Q: The target is a CoA-binding protein from Flavobacteriaceae, and the sequence here may be just one domain of it. The binder is a nanobody. Both are numbered sequentially along the chain, not by an antibody scheme.
Target sequence: MCKTLVFGASLKSNRYSNLAVNRLVENGFETQAFGIKPGTISTIKVTENLGEIANIDIVTLYMRSELQKKYYKEIVGLQPQTVIFNPGTENVEFYDILRENNIEVLVACTLVLLSTRQYGCK
Starting nanobody: QVQLVESGGGSAQPGGSLRLSCAVSGSISRIYIAGWFRQAPGKQRELVARIWVSRGIINYADSVKGRFTISRDNGWNTVYLQSNSLKPEDSAVYYCNVLADLGGSPGLKAYWGQGTQVTVSS

A model of the two together, with the target as the first chain:
């Protein structure tokens, strides 16, 4: 089972996080989305409530490092296998926190991983 | 150093109850998240229940909603899981988990207990 949380999902169709939700669904991955504005992307509810999110294997980040600081505890608390840092989201401080907690850090573009069929859980 | 010790596991009949306890000891500045996970043979570890302290949110796995209750004492010395209406499907090793700040940098560390076996007869 390989369940993905798009963290920082946008309802705006011109944003990479929006496209990522669509591509994950199109590629058959279980997908949840968290963002500051609730709504729907394709068939996926974007929630602002972390209480609706459970059993996540991969977190893919679509927020810059300053915003990430507000969510370190929450993301580690989800205990995913992997956190993906998409371009523009790199955060060395968070890499250290994740690695100390046995969470894999993957610096990569989610859309590229999907398009090249490299996306998935181990 | 921080130590988590689970207790209260054992055998139960279907429909029975067990109260799991997690004793938390050591030098902890703050607990951010406390929870229970379980792992049955041949399966991945899964969330059972989690308290997000700073957010005031409690997660429950769908399979335990209405039957299990997570709680804690006022000092966060013990985290509990009241497990009612037990089913054979609840048989697993149950692990306590906390995310804590030890006052260092980066400061955030997840701790796991050794686990306690719950066995519900079929």
What does the binding site look like?

A: It is mostly helical. One stretch of the target runs from Tyr72 to Leu78, with Lys73 and Glu74 supplying charge and Val76, Gly77 and Leu78 a greasier surface. Beside it lie Ile97, Glu100 and Asn101, and on another side Leu50, Gly51 and the loop from Ile53 to Asn55. So the site mixes hydrophobic patches, acidic residues and backbone groups open to hydrogen bonding. Nobody has measured binding here: the structures and the effects of each swap all come from a prediction model.

Q: Start with L108F, in the binder's CDR3. Leu108 rests on the target's Tyr72, Lys73 and Ile97, and its backbone hydrogen-bonds to Asn101. Could the swap weaken the interaction?

A: Unlikely; it is predicted to strengthen it, so L108F becomes the current lead. Phe108 keeps those three side-chain neighbours and adds Val76, though the backbone bond to Asn101 is no longer seen. The binder's Phe37 also reaches Gln79, while Lys109 loses its bond to Glu100's backbone. A larger, aromatic side chain probably fills this greasy patch better.

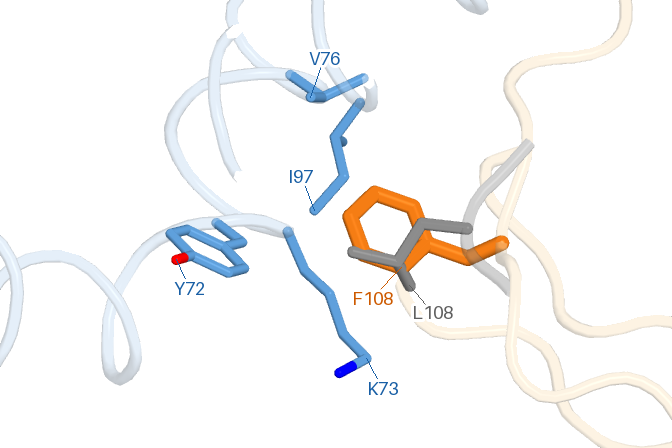
Close-up of L108F with the target's Tyr72, Lys73, Val76 and Ile97; the old side chain is gray, the new one orange and the target's residues blue. Here and below, any dashes link polar atoms that lie close in one sampled model; the text goes by what most predictions agree on, which may be fewer bonds.

Q: If F108S is swapped in at that same position, does the binder hold on any differently?

A: Yes, it is predicted to lose its hold badly, and the current lead stays. The model no longer settles on a way for the two proteins to dock, so there are no new contacts to read. Phe108 was covering Tyr72, Lys73, Val76 and Ile97; serine is small and polar, and probably leaves that patch empty.

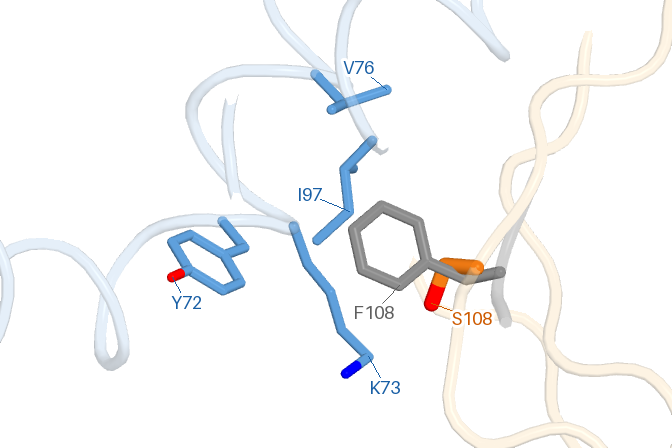
Close-up of F108S with the target's Tyr72, Lys73, Val76 and Ile97.

Q: Does the triple swap R50I, R55K and F108S compromise binding relative to the current lead? The first two sit in CDR2, where Arg50 hydrogen-bonds to the backbone of the target's Ile53 and Arg55 pairs with Glu74.

A: Yes, the model expects weaker binding, and the lead is unchanged. The nanobody docks differently: Ile50 now lies against the target's Val112, while Lys55 and Ser108 only graze Val107 and Gly88. The original contacts of all three positions are gone. The loss can't be pinned on one swap, though losing Phe108 fits the previous round.

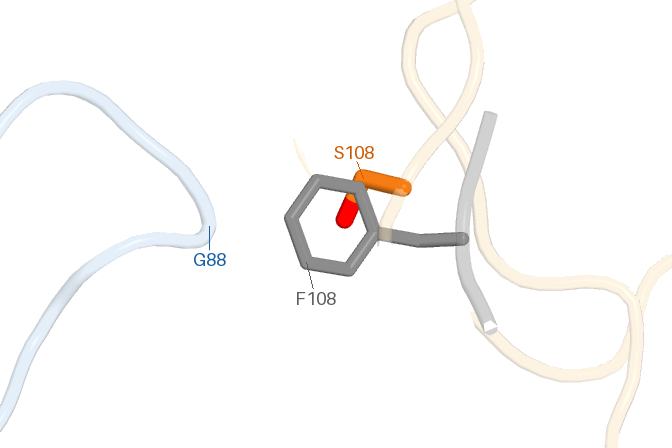
Close-up of F108S, with the old binder laid onto the new pose, beside the target's Gly88.

Q: What's the verdict on R55K, L99I and G107R together? Leu99 and Gly107 are both in CDR3; Leu99 touches the target's Lys73 and Val76, and Gly107 touches nothing steadily.

A: Favorable: stronger binding is predicted, and all three swaps join the current lead. Lys55 loses Arg55's salt bridge with Glu74. Ile99 settles on Val76 and Gly77. Arg107 lies along Ile97 and forms a salt bridge with Glu100, a natural pairing of opposite charges. That new contact may help, but the three swaps aren't separated.

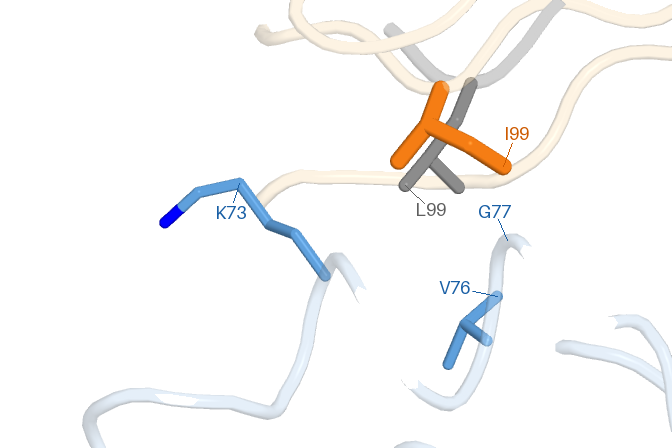
Close-up of L99I with the target's Lys73, Val76 and Gly77.

Q: Could I33A, I99V and R107Y weaken the interaction? Ile33 is in CDR1, lightly touching Lys73, Glu74 and Gly77.

A: Unlikely; binding is predicted to stay about the same, and the current lead is kept. Ala33 touches nothing steadily, Val99 only skims Val76, Gly77 and Gln79, and Tyr107 gives up the salt bridge with Glu100. Elsewhere, Leu47 gains Asn55, and Trp112 gains a hydrogen bond to Gln79. Those gains may offset the losses, so Arg107's salt bridge looks useful rather than essential.

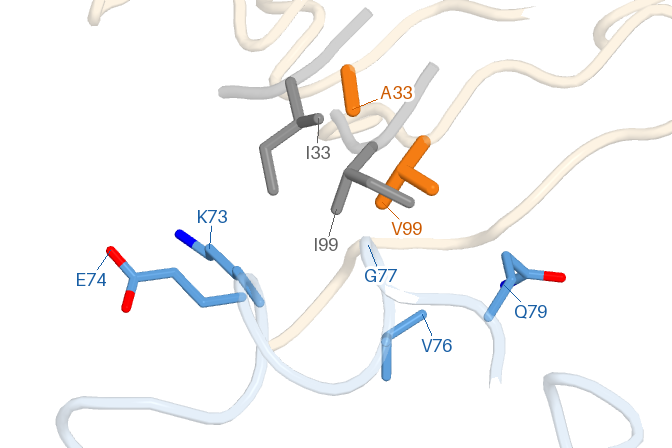
Close-up of I99V and I33A with the target's Lys73, Glu74, Val76, Gly77 and Gln79.

Q: If I33V, A34L and S54E go in together, does the binder hold on any differently? Ala34 is in CDR1 and Ser54 in CDR2, neither in steady contact with the target.

A: Yes, it is predicted to hold on better, and the three swaps are carried forward. The contacts don't really explain why. Val33 just brushes Gly77, and Leu34 and Glu54 make no steady contact. Nearby, Trp52 now rests on Gly77 and Asn59's side chain bonds to Leu50's backbone, but no one swap can claim the credit.

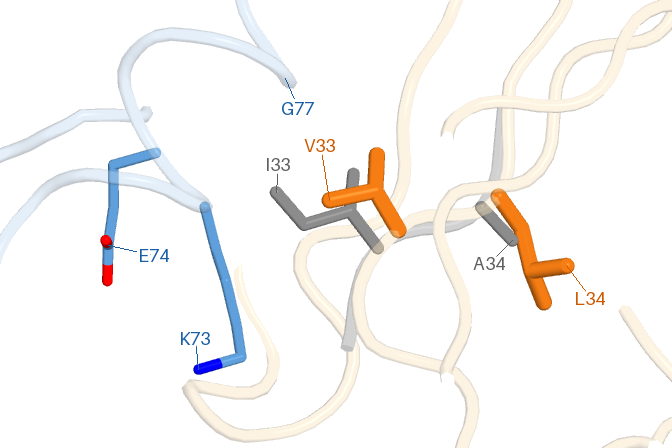
Close-up of I33V and A34L with the target's Lys73, Glu74 and Gly77.

Q: Does R50I on its own compromise binding relative to the current lead? Arg50 now bonds to the backbone of both Ile53 and Gly77 and rests on Leu78.

A: Yes, it is predicted to compromise it, so Arg50 stays. Ile50 keeps a greasy contact with Gly77 but makes no hydrogen bonds. Asn59 shifts its own bond from Leu50's backbone to Ile53's, which doesn't make up the difference. The likely reason is polarity: isoleucine's side chain cannot hydrogen-bond.

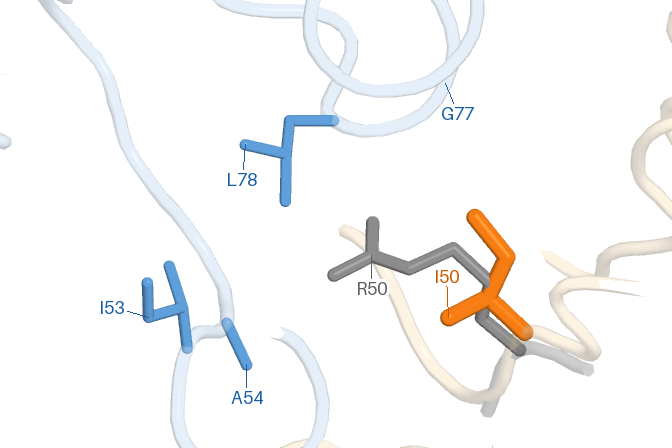
Close-up of R50I with the target's Ile53, Ala54, Gly77 and Leu78.

Q: What's the verdict on R50L, another greasy side chain at that position?

A: Unfavorable: weaker binding is predicted, and the lead holds. Leu50 merely skims Gly77, and both of arginine's backbone bonds disappear. Lys55 gains contact with Glu74, but Trp52 leaves Leu50 and Ile99 leaves Gly77. As with isoleucine, the missing hydrogen bonds are the probable cause.

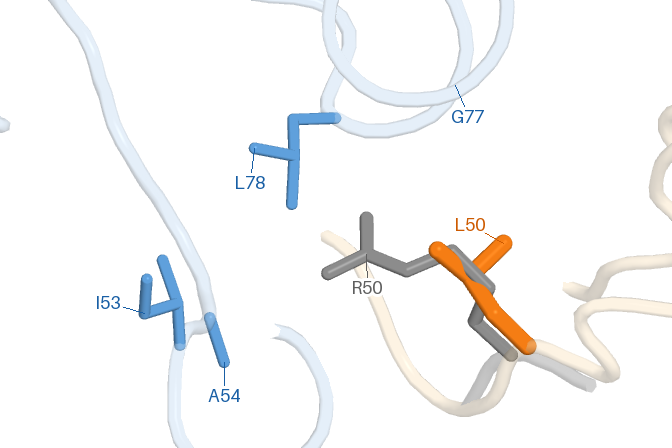
Close-up of R50L with the target's Ile53, Ala54, Gly77 and Leu78.

Q: Could I99Y, F108L and A110E, all in CDR3, weaken the interaction? Ala110 is a small residue whose backbone hydrogen-bonds to the target's Asn101.

A: Yes, a severe loss is predicted, and the current lead stays. The model finds no docking it can trust. Ile99 was on Gly77, and Phe108 on its usual four neighbours. Leucine at 108 did give a docked complex in the starting design, so the larger side chains at 99 or 110 may be to blame, but this round can't separate them.

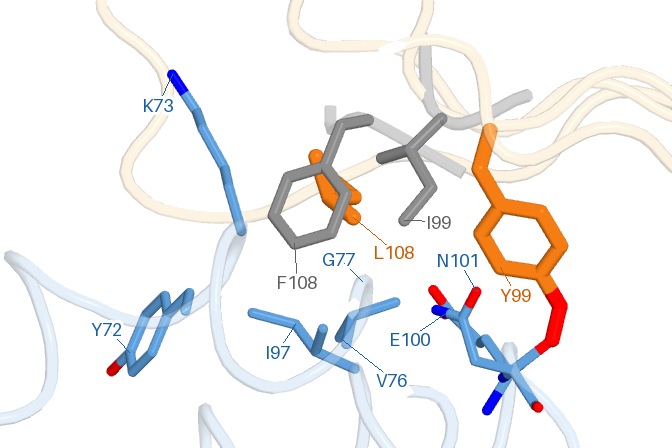
Close-up of F108L and I99Y with the target's Tyr72, Lys73, Val76, Gly77, Ile97, Glu100 and Asn101.

Q: If N97Y, F108M and A110R are swapped in, does the hold change? Asn97, also in CDR3, only just meets Gln79.

A: Yes, the binder is predicted to lose its hold by a wide margin; nothing is carried forward. Again no dependable complex emerges. At risk are Phe108's broad contact and Ala110's backbone bond to Asn101. Arginine is far bulkier than alanine and may not fit there, though three swaps arrive at once.

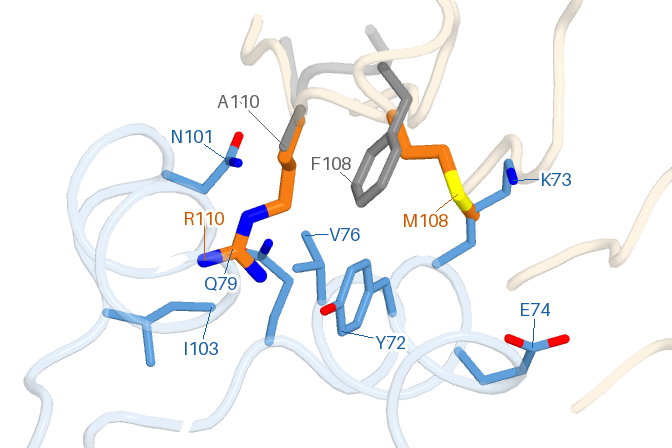
Close-up of F108M and A110R, with the variant laid onto the earlier design's pose, beside the target's Tyr72, Lys73, Glu74, Val76, Gln79, Asn101 and Ile103.

Q: Does combining R50M, K55N and A110H compromise binding? In the current lead, Lys55 pairs with Glu74.

A: Yes, the predicted drop is large, and the lead survives. The docking falls apart in the model even though Phe108 is untouched. Met50 cannot replace arginine's hydrogen bonds, and uncharged Asn55 cannot form a salt bridge with Glu74. His110 is another bulkier replacement for alanine. Any of these could contribute.

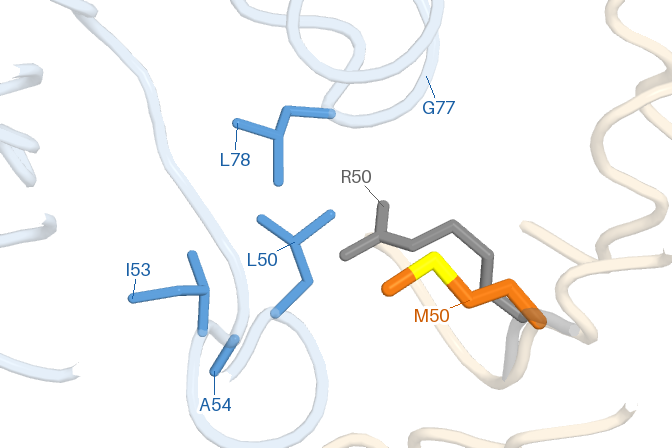
Close-up of R50M, with the variant laid onto the earlier design's pose, beside the target's Leu50, Ile53, Ala54, Gly77 and Leu78.

Q: What's the verdict on N97S, F108V and A110Y?

A: Unfavorable: much weaker binding is predicted, and the current lead remains. The model can't place the nanobody reliably. Val108 is greasy but smaller than phenylalanine and not aromatic, so it probably covers less of the patch, while Tyr110 puts a large ring where alanine sat. Which matters more is unresolved.

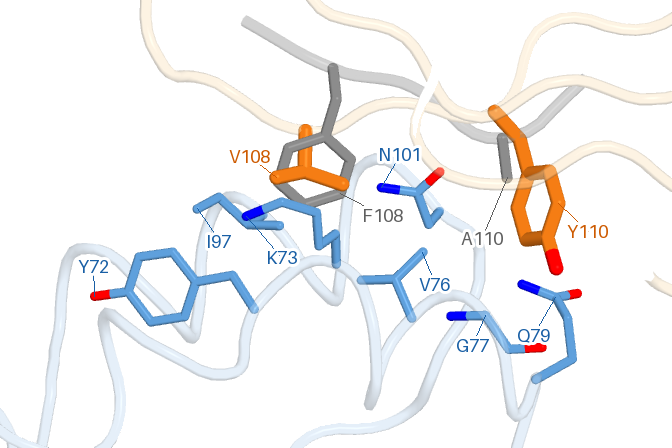
Close-up of F108V and A110Y with the target's Tyr72, Lys73, Val76, Gly77, Gln79, Ile97 and Asn101.

Q: Could W52F, N97R and K109E weaken the interaction? Trp52, in CDR2, spans the target's Leu50, Glu74, Gly77 and Leu78, while Lys109, in CDR3, lightly meets Asn101.

A: Yes, it is predicted to weaken it drastically, so none of the three is kept. No credible docked arrangement survives. Phe52 is aromatic but smaller than tryptophan, and Glu109 brings negative charge close to the target's Glu100, which may repel it. The swaps' separate effects remain unknown.

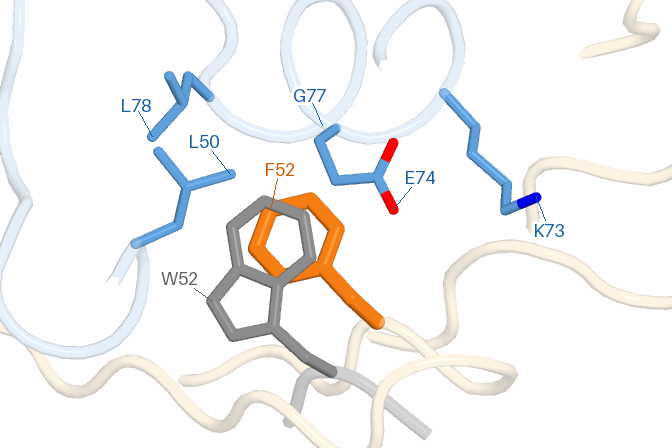
Close-up of W52F with the target's Leu50, Lys73, Glu74, Gly77 and Leu78.

Q: If N59V is swapped in alone, does the binder hold on any differently? Asn59, in CDR2, bonds through its side chain to the backbone of Leu50 and Gly51.

A: Yes, it is predicted to hold on better, and N59V joins the current lead. Val59 gives up both hydrogen bonds but lies against Gly51 and Ala54. Around it, Leu47 meets Asn55, Arg50 bonds to Leu78's backbone and Trp112 bonds to Gln79. A greasy side chain plausibly suits these small neighbours.

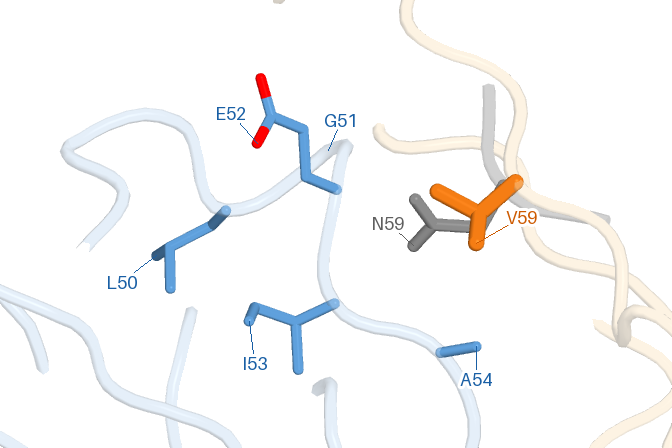
Close-up of N59V with the target's Leu50, Gly51, Glu52, Ile53 and Ala54.

Q: Does V59N, reversing that swap, compromise binding when it comes with A100L and K109L? Ala100 is in CDR3, without steady contact.

A: No, it is predicted to match the current lead, which stays in place. Asn59 regains a bond to Gly51's backbone, Leu109 rests on Glu100, and Leu100 touches nothing steadily. Arg50 trades its bonds to Gly77 and Leu78 for ones to Ile53 and Ala54. One of the companion swaps may compensate for losing Val59, but the contacts don't settle it.

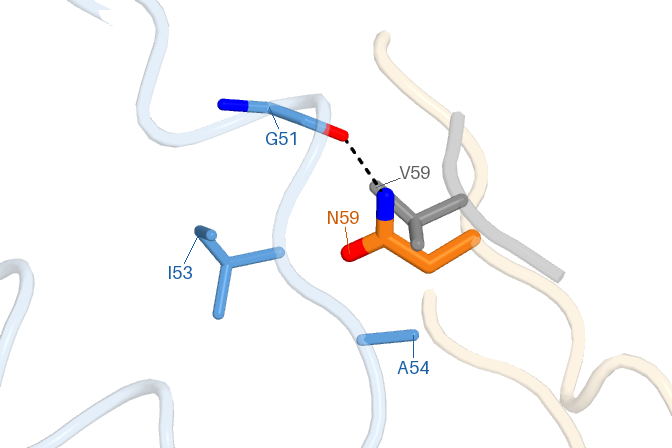
Close-up of V59N with the target's Gly51, Ile53 and Ala54.

Q: What's the verdict on V59N and K109L with R30S instead? Arg30 is in CDR1, away from steady contact.

A: Unfavorable: far weaker binding is predicted, and the current lead stands. Yet most contacts persist: Asn59 is on Gly51, Leu109 on Glu100, and Glu54 even gains a salt bridge with Lys73. Arg50 loses Leu78's backbone and Ala110 loses some contact with Asn101. That hardly explains so large a drop. The previous round shares two of these swaps, so R30S, or the absence of A100L, may matter.

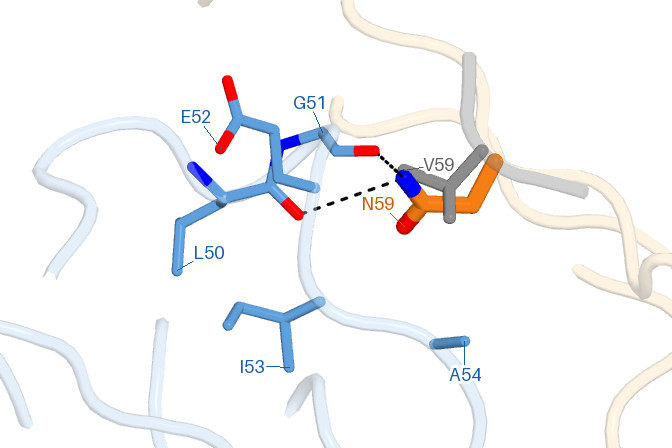
Close-up of V59N with the target's Leu50, Gly51, Glu52, Ile53 and Ala54.

Q: Which design comes out best overall?

A: The one reached with N59V. It differs from the start by I33V, A34L, S54E, R55K, N59V, L99I, G107R and L108F, and is predicted to bind far better.
Final nanobody: QVQLVESGGGSAQPGGSLRLSCAVSGSISRIYVLGWFRQAPGKQRELVARIWVEKGIIVYADSVKGRFTISRDNGWNTVYLQSNSLKPEDSAVYYCNVIADLGGSPRFKAYWGQGTQVTVSS

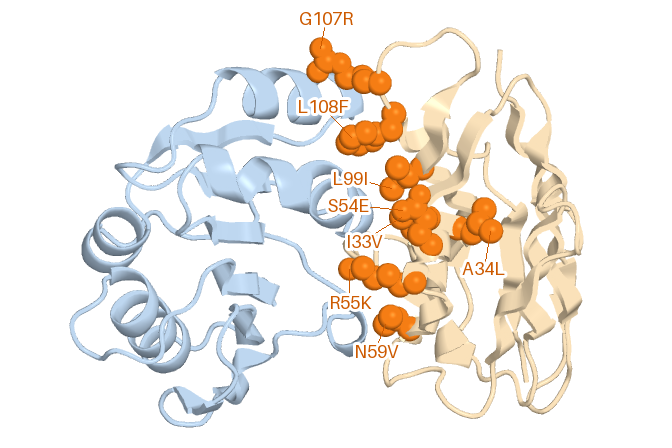
The whole final complex, with the target pale blue, the binder pale orange and the side chains that differ from the start shown as orange spheres.

Q: So what does this target want from a binder?

A: The predictions favor a large aromatic at binder position 108, against Tyr72, Lys73, Val76 and Ile97. Phenylalanine beats leucine, and serine alone is ruinous. At 50 they favor arginine, which combines hydrogen bonds to the target's backbone with contact on Leu78; isoleucine and leucine each fall short alone.

Other lessons are less certain. Keep alanine at 110, beside Asn101: every design with something bulkier there fails, though always alongside other swaps. Keep Trp52 too, since its only replacement fails in company. Valine at 59 helps by itself, yet asparagine can tie when other positions change. A modest greasy residue at 99 suits Val76 and Gly77. Arg107 can pair with Glu100, but a variant without it ties. Position 33 tolerates small changes.

Above all, avoid small or polar residues at 108 and purely greasy ones at 50, and be wary of bulk at 110 and of negative charge at 109, near Glu100.